Researcher: How does a helical binder grip a surface where small greasy side chains lie among charges of both signs? That is the problem at this site on a SnoaL-like domain-containing protein from Actinomycetes. The binder is a 93-residue miniprotein.

Target: MTQDRKNDVITYLTALERGQPDVARALCAATATVWHNDGKGDKTLDEYFAGLNVQIATYDSIRYDITRQLSQASGVLQQHVVRVVTKNGERGGVYAAVYFGFDDVGLIDRIEAYANYIPDGQNG

Starting binder: SREELERELIREMKRLLREADRYFMEGDEEGLEKADRKAAEVLEKLYSTGLYSRRLQRLARRLARKFVVATELLRKGEADEEVKEVWREYIRE

Predicted structure:
């Protein structure tokens, strides 16, 4: 059960790496909410994936380098770096800690992301 | 009708689940890749329809998990006999 949730998070991210957001979305409850540390509050799953689809269209590649996964009864806390290359050739990393919450049937129903983007060669 | 559309989506997703099992066990990467693209199309159709029954959500989750895992195992060359034995047990259940 705990290992299933960690594996489901990896599966979710793998679908995004493969450019298949509709596949990733299938792992989420229709009522899921998403929060980021940007001061804009919660987004519905529809709002989140609409924005994500636009972002994915700008990327040539996305890779999740997972550095740590911790689990508890209803969720997974994960540290990772998202390695991105845009279609314009810009490269960078999104350094993140993300909580994935699950409902009682194993669908992701909450995502809480603390993230900071650092372009390659621009910052120290 | 919405009921007919739901039955069609369920049938198609179940067919694709069986195809994923077959292609994975055969080691057929090209077949699996084609079926994987079809699965993504079916999921896109599901979301465009607004059909969100719990049955459809659970089946869509199974479809997504199966294709991602199968595709990754074949791509990485990790679908050995031991993994296939576990997979066969899952199919039987």

Modeller: It has to cover the nonpolar patch around the target's Val23, Ala26 and Leu27 while accommodating Asp8, Arg18 and Asp22 nearby. The starting design, our initial running best, does this mainly with helices 2 and 3. All the structures here, and all verdicts on whether binding rises, falls or holds, come from computation, not measurement.

Researcher: What does F67E do, in helix 3?

Modeller: It is predicted to destabilize the complex greatly. Phe and Glu alike only graze the target's Arg18, so the new charge gains no salt bridge. Elsewhere, the binder's Gln57 shifts its backbone hydrogen bond from target Ala30 to Cys28. The ring may support the binder's own structure, though that is an inference.

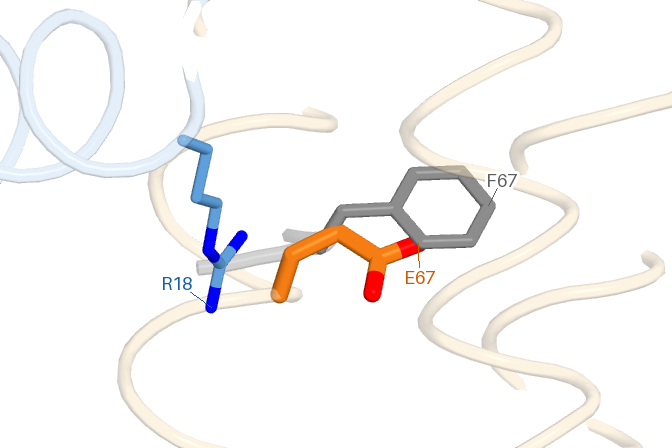
F67E beside target Arg18, with the old binder overlaid on the new pose, the old side chain gray, the new one orange and target residues blue. Throughout, dashed lines are the polar contacts of just the one model drawn; the text goes by what most predictions agree on, which may be fewer bonds.

Researcher: And D36Q/R65L/V69M, across helices 2 and 3?

Modeller: That design ranks far lower, and its placement is uncertain. In the running best, binder Asp36 pairs with target Arg18 and hydrogen-bonds to Gln20, while binder Arg65 pairs with target Asp8. Neutral Gln and Leu cannot make those salt bridges. Val69 only brushes target Thr11, but the three effects cannot be separated.

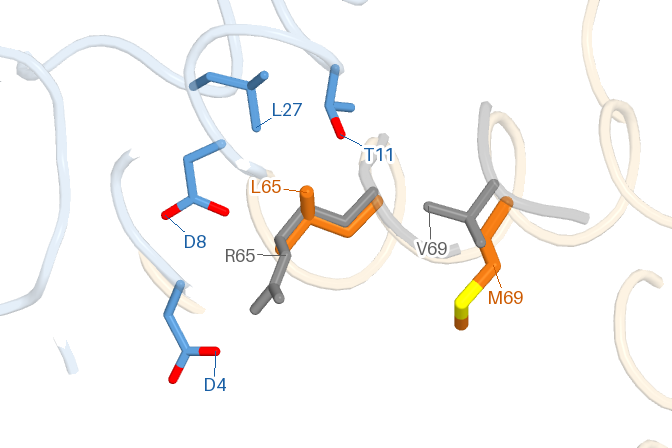
R65L and V69M with target Asp4, Asp8, Thr11 and Leu27.

Researcher: What about L43M, in helix 2?

Modeller: It is expected to reduce affinity sharply. Met lies against the same target residues as Leu: Asp22, Val23 and Ala26. However, the binder's Tyr47, Gln57 and Arg65 lose contacts with target Ala26, Ala30 and Leu27, respectively. Branched Leu may seat the helices better than a long, flexible chain does.

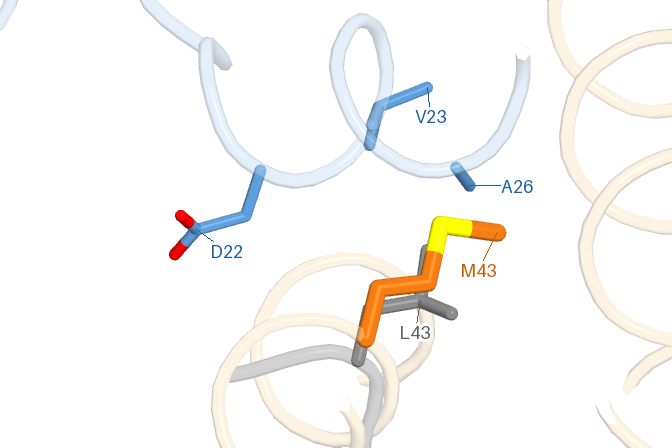
L43M with target Asp22, Val23 and Ala26.

Researcher: And L43N at the same position?

Modeller: It is predicted to be strongly deleterious, with no dependable binding arrangement. Asn offers a polar amide where Leu covers the target's Val23 and Ala26. Taken with Met, this suggests that both shape and nonpolar character matter here.

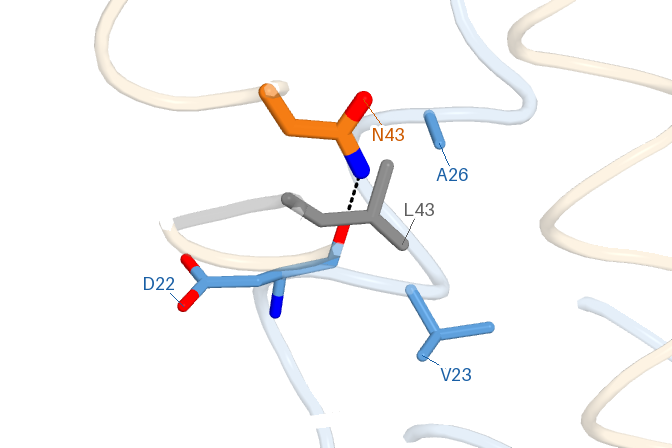
L43N with target Asp22, Val23 and Ala26.

Researcher: How does Y52W/Q57L/R61K fare, in the connecting loop and helix 3?

Modeller: It ranks much lower, and the model cannot place it reliably. Before the replacements, binder Tyr52 rests against target Ala30 and binder Gln57 hydrogen-bonds to that residue's backbone. Binder Arg61 reaches target Asp8, Gly106 and Leu107. Lys retains the charge, Trp adds bulk and Leu has no side-chain hydrogen bond to offer, but none is tested alone here.

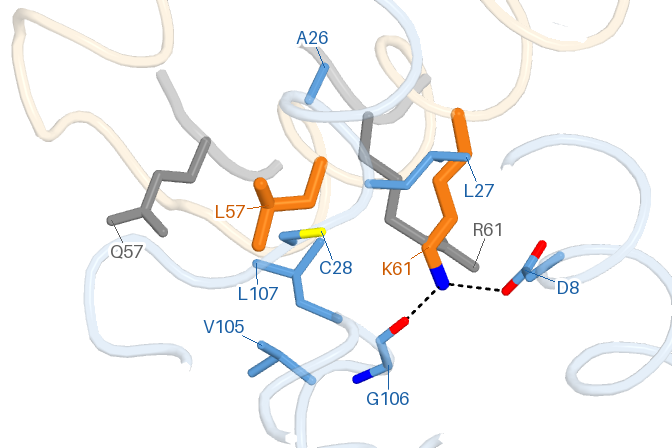
Q57L and R61K with target residues including Asp8, Leu27, Gly106 and Leu107.

Researcher: What of Y47F/A64T/E72V?

Modeller: A large loss of affinity is expected, and the pose is unresolved. Phe lacks the hydroxyl that lets the binder's Tyr47, in helix 2, hydrogen-bond to the target backbone at Asp22 and Ala26. In helix 3, Thr adds bulk where Ala64 meets target Val23, and Val replaces the Glu72 lying against target Thr14. Both are also poorer helix formers, so several causes are plausible.

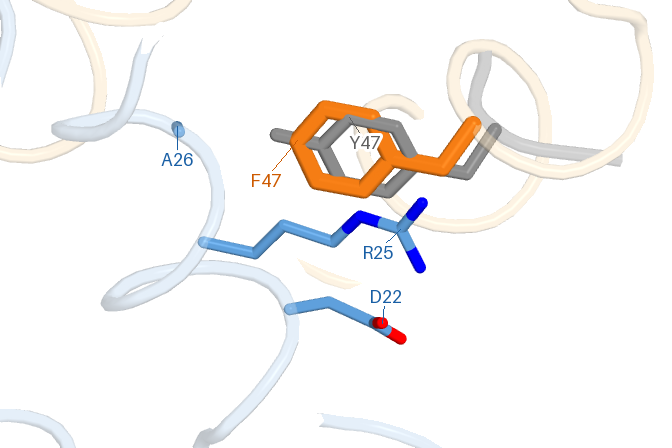
Y47F overlaid on the earlier pose, with target Asp22, Arg25 and Ala26.

Researcher: And R61K alone?

Modeller: It is predicted to stabilize the complex and becomes the running best. Lys keeps Arg's salt bridge to target Asp8, its hydrogen bond to the Gly106 backbone and its contact with Leu107. It also lies against target Leu27, although binder Tyr47 loses some packing with Ala26. The slimmer cation may fit better between the leucines. This points to the other replacements, or their combination, as the trouble in Y52W/Q57L/R61K.

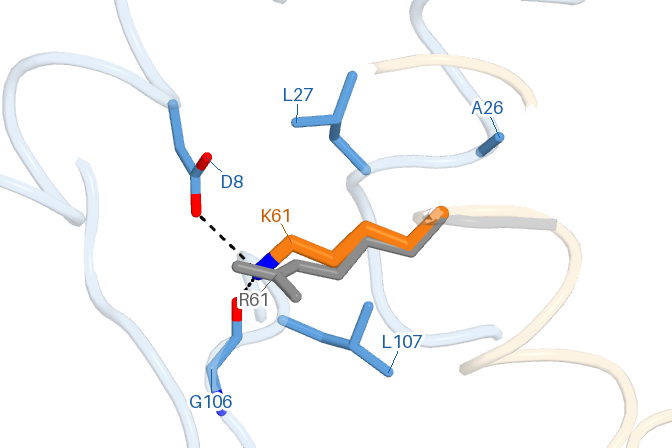
R61K with target Asp8, Ala26, Leu27, Gly106 and Leu107.

Researcher: With Lys61 carried forward, what does A40L/A60K/A64G do?

Modeller: It is predicted to destabilize the complex severely, despite some new contacts. Binder positions 40 and 60 go from marginal contact to real engagement: Leu40 meets target Val23, and Lys60 hydrogen-bonds to the target backbone at Ala26 and Cys28. But Gly64 loses most of Ala's contact with Val23, the binder shifts, and its Gln57 lets go of target Ala30. Added bulk may displace the helices, or Gly may loosen helix 3.

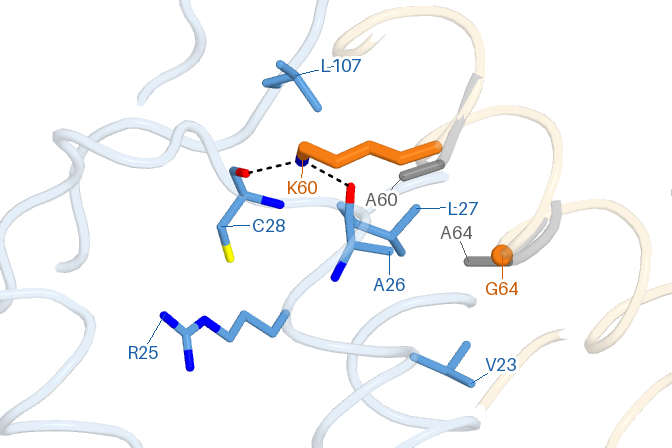
A60K and A64G with target residues including Val23, Ala26 and Cys28.

Researcher: What does F67E do in this background?

Modeller: It ranks far below the running best. Like Phe, Glu hardly reaches the target's Arg18. Binder Gln57 trades target Ala30 for Ala26, binder Tyr47 loses its hydrogen bond to Asp22, and binder Lys61 leaves Leu107. The effect seems to be indirect.

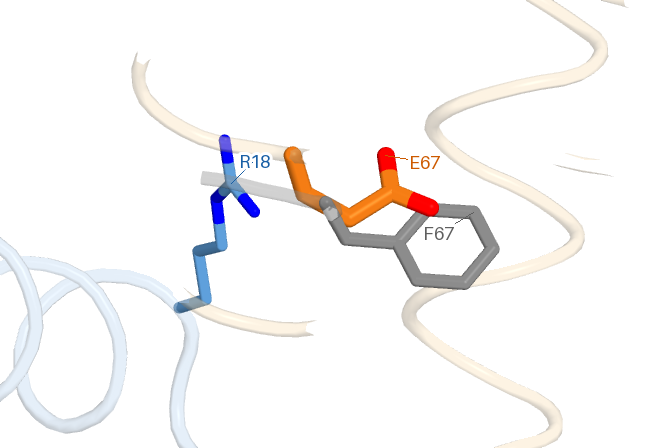
F67E near target Arg18, with the old binder overlaid on the new pose.

Researcher: How about A40R/K61E/F67A?

Modeller: It is predicted to be highly deleterious, with no trustworthy pose. Glu puts a negative charge where binder Lys61 pairs with target Asp8, which should be repulsive. The design also swaps the lightly contacting Ala40 for a large Arg and removes the Phe67 ring, so charge reversal is only one candidate.

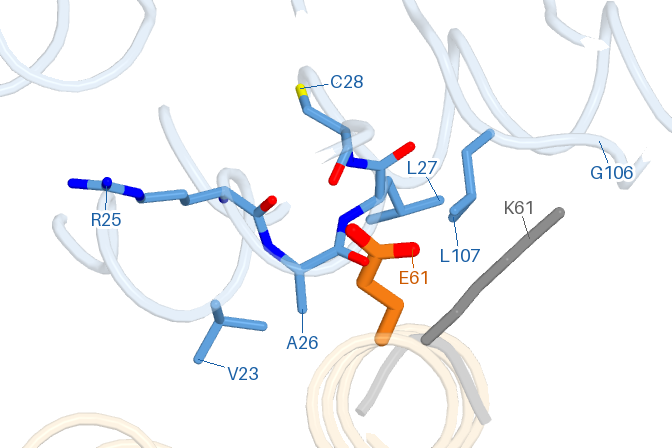
K61E overlaid on the earlier pose, with target residues including Leu27, Gly106 and Leu107.

Researcher: And Y47E/A60Y/K61I?

Modeller: Affinity is expected to drop steeply, and where the binder sits is unclear. Glu replaces the binder's Tyr47 ring with an acid near target Asp22. Ile cannot reproduce Lys61's bonds to target Asp8 and Gly106, and Tyr at binder position 60 may crowd target Ala26. Any of these could contribute.

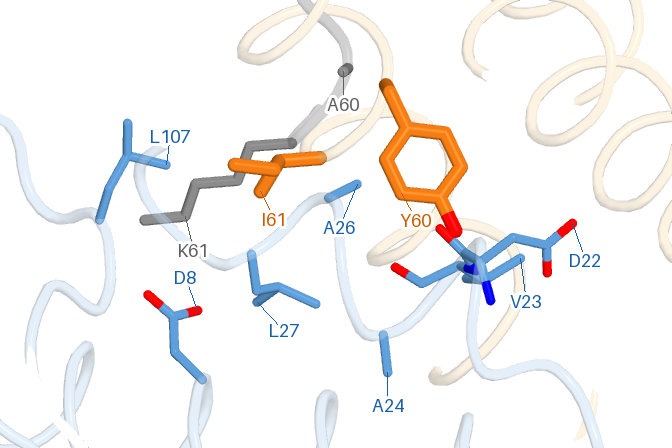
A60Y and K61I overlaid on the earlier pose, with target residues including Asp8, Ala26, Leu27 and Leu107.

Researcher: What happens with E44N/S48R/T71Q?

Modeller: That design is expected to enhance affinity and becomes the running best. In helix 2, Glu44 sits near the like charge of target Asp22, whereas neutral Asn hydrogen-bonds to it and packs against it. In helix 3, Thr71 only leans on target Arg18, whereas the longer Gln adds a hydrogen bond. Neither Ser nor Arg at binder position 48 makes a lasting target contact. The amides offer a plausible explanation, but the credit belongs to the set.

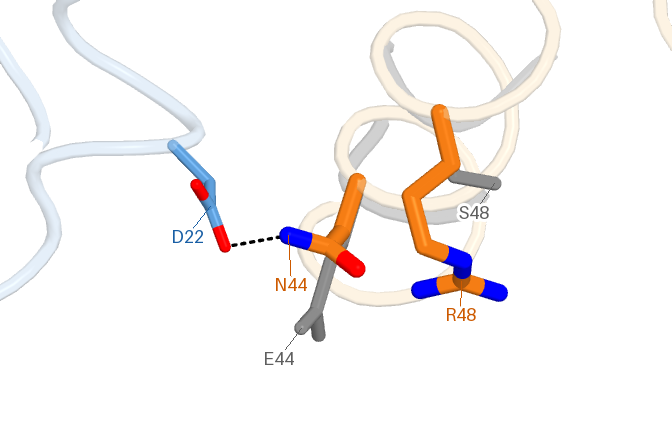
E44N and S48R with target Asp22.

Researcher: Building on those three, what about I10V/N44E/Y47L?

Modeller: It ranks much lower and has no well-defined pose. Glu44 brings an acid back beside target Asp22, and Leu47 cannot make Tyr's hydrogen bonds to the target backbone. Binder Ile10, in helix 1, has no steady contact with the target, so any effect of Val is probably internal.

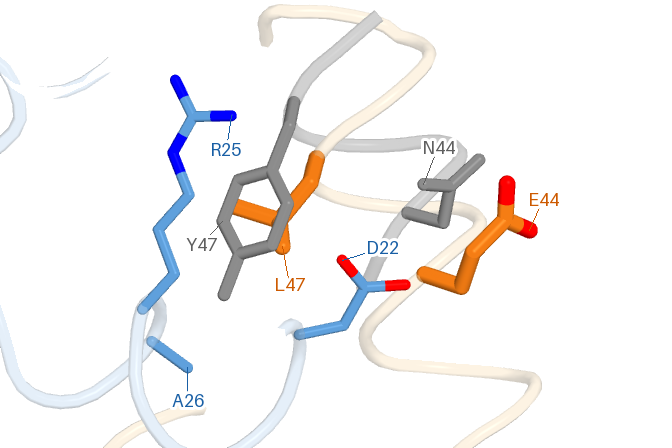
N44E and Y47L with target Asp22, Arg25 and Ala26.

Researcher: And F67E on this running best?

Modeller: It is predicted to be strongly deleterious, this time leaving the placement uncertain. Binder Phe67 has no persistent target contact here, so interface contacts do not explain the result. A structural role for the ring would fit all three backgrounds.

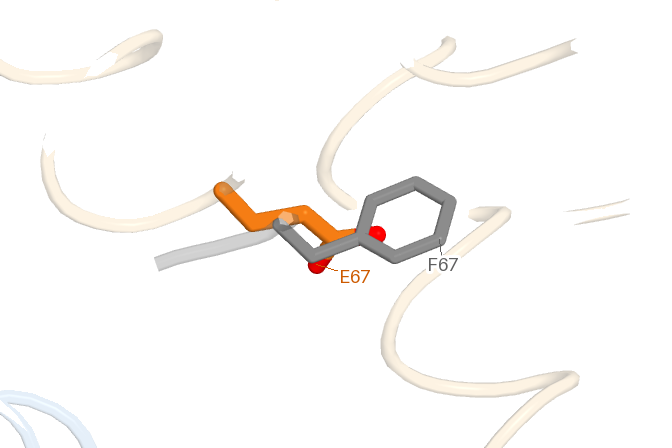
F67E overlaid on the earlier pose, with no target residue close enough to draw.

Researcher: What does A60M do, in helix 3?

Modeller: It is predicted to destabilize the complex greatly, and no reliable pose emerges. Ala just brushes the target's Ala26. Met may need more room than the original arrangement allows, which would also fit the designs carrying Lys or Tyr here.

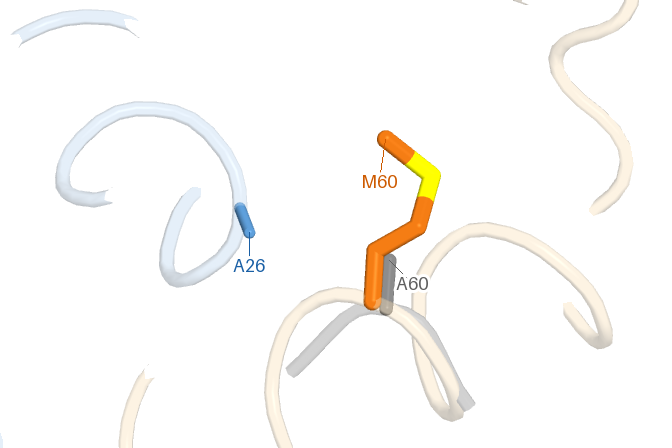
A60M overlaid on the earlier pose, beside target Ala26.

Researcher: How does N44E/Y47L/Q71T compare?

Modeller: It ranks far lower. Binder Glu44 faces the like charge of target Asp22 instead of hydrogen-bonding to it, and binder Thr71 scarcely reaches the Arg18 that Gln bonds to. Leu47 still lies against target Asp22 and Arg25 but lacks Tyr's backbone hydrogen bonds. Extra packing by binder Lys61 and Ala64 apparently cannot offset the combined polar losses.

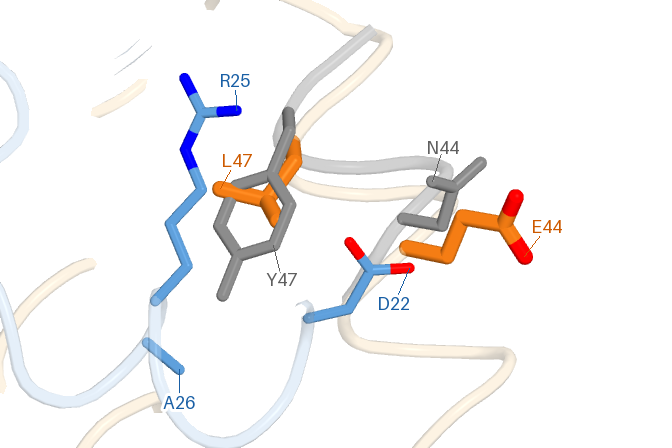
N44E and Y47L with target Asp22, Arg25 and Ala26.

Researcher: What about Y52I, in the loop?

Modeller: It is predicted to be neutral, and the running best keeps Tyr. Either side chain rests against the target's Ala30, so this contact seems to need neither the ring nor its hydroxyl.

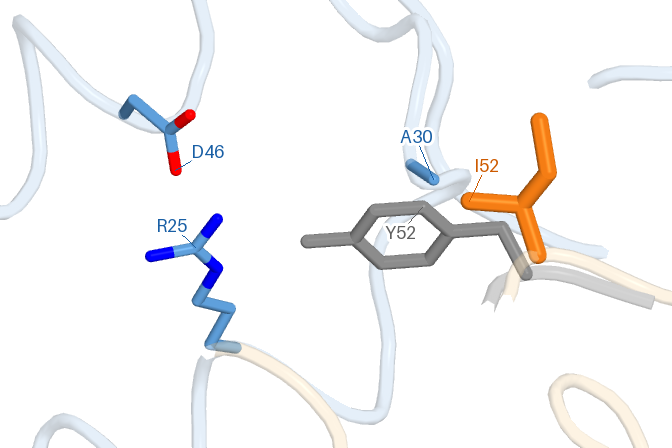
Y52I with target Arg25, Ala30 and Asp46.

Researcher: And L74Q, in helix 3?

Modeller: It is expected to reduce affinity substantially. Neither Leu nor Gln holds a contact with the target, while binder Tyr90 gains contacts with target Asn7, Asp8 and Thr11. Those gains do not explain the loss, but a polar residue may disturb the binder's internal packing.

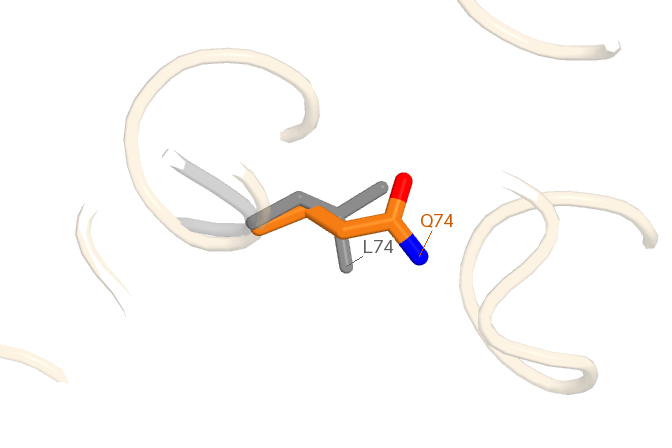
L74Q, with no target residue close enough to draw.

Researcher: What does E33D/Y52I/F67E do?

Modeller: It ranks much lower, with the binding arrangement in doubt. Binder Glu33, in helix 2, and Phe67 have no steady target contacts to lose, and Ile52 alone preserves the contact with target Ala30. F67E is the likeliest cause, given its results alone, although E33D is not isolated.

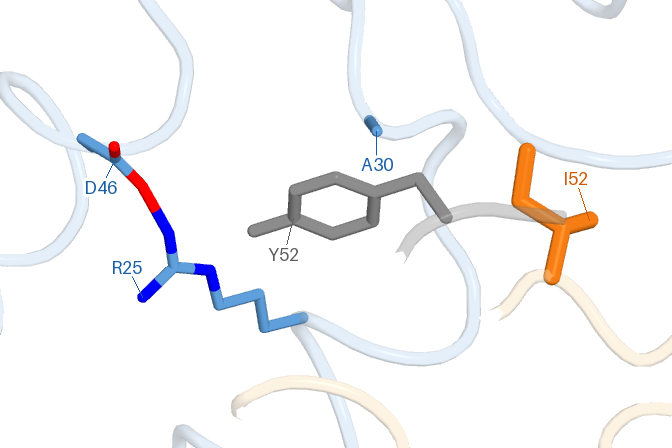
Y52I with target Arg25, Ala30 and Asp46.

Researcher: Which design comes out best overall?

Modeller: The one carrying E44N/S48R/R61K/T71Q. It ranks far higher than the start, and its interface is predicted with confidence.

Final binder: SREELERELIREMKRLLREADRYFMEGDEEGLEKADRKAAEVLNKLYRTGLYSRRLQRLAKRLARKFVVAQELLRKGEADEEVKEVWREYIRE

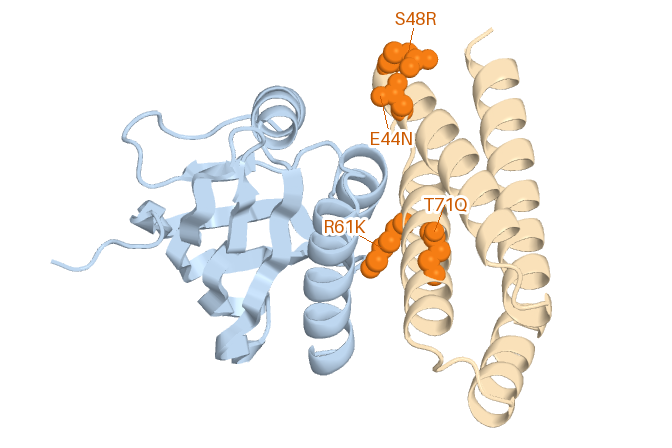
The final complex, with the target pale blue, the binder pale orange and side chains that differ from the start as orange spheres.

Researcher: So what does this target want from a binder?

Modeller: The predictions favor a close nonpolar fit surrounded by matched polar groups. Binder Leu43 and Ala64 cover the target's Val23 region, Ala60 stays small beside Ala26, and Val68 meets Thr11 and Thr14. Binder Tyr47 and Gln57 supply hydrogen bonds to the target backbone, while position 52 accepts Tyr or Ile against Ala30.

Among the charges, they favor Lys61 and Arg65 facing target Asp8, Arg54 near Asp103 and Asp104, and Asp36 and Glu72 facing Arg18. The amides Asn44 and Gln71, favored as part of one set, hydrogen-bond to target Asp22 and Arg18. Many of these preferences rest on modelled contacts and combined replacements.

They argue against acids facing the target's aspartates, bulk at binder position 60, Met or Asn at 43, and giving up backbone hydrogen bonds. They also favor keeping binder Phe67 and Leu74 hydrophobic, even though neither holds the target directly.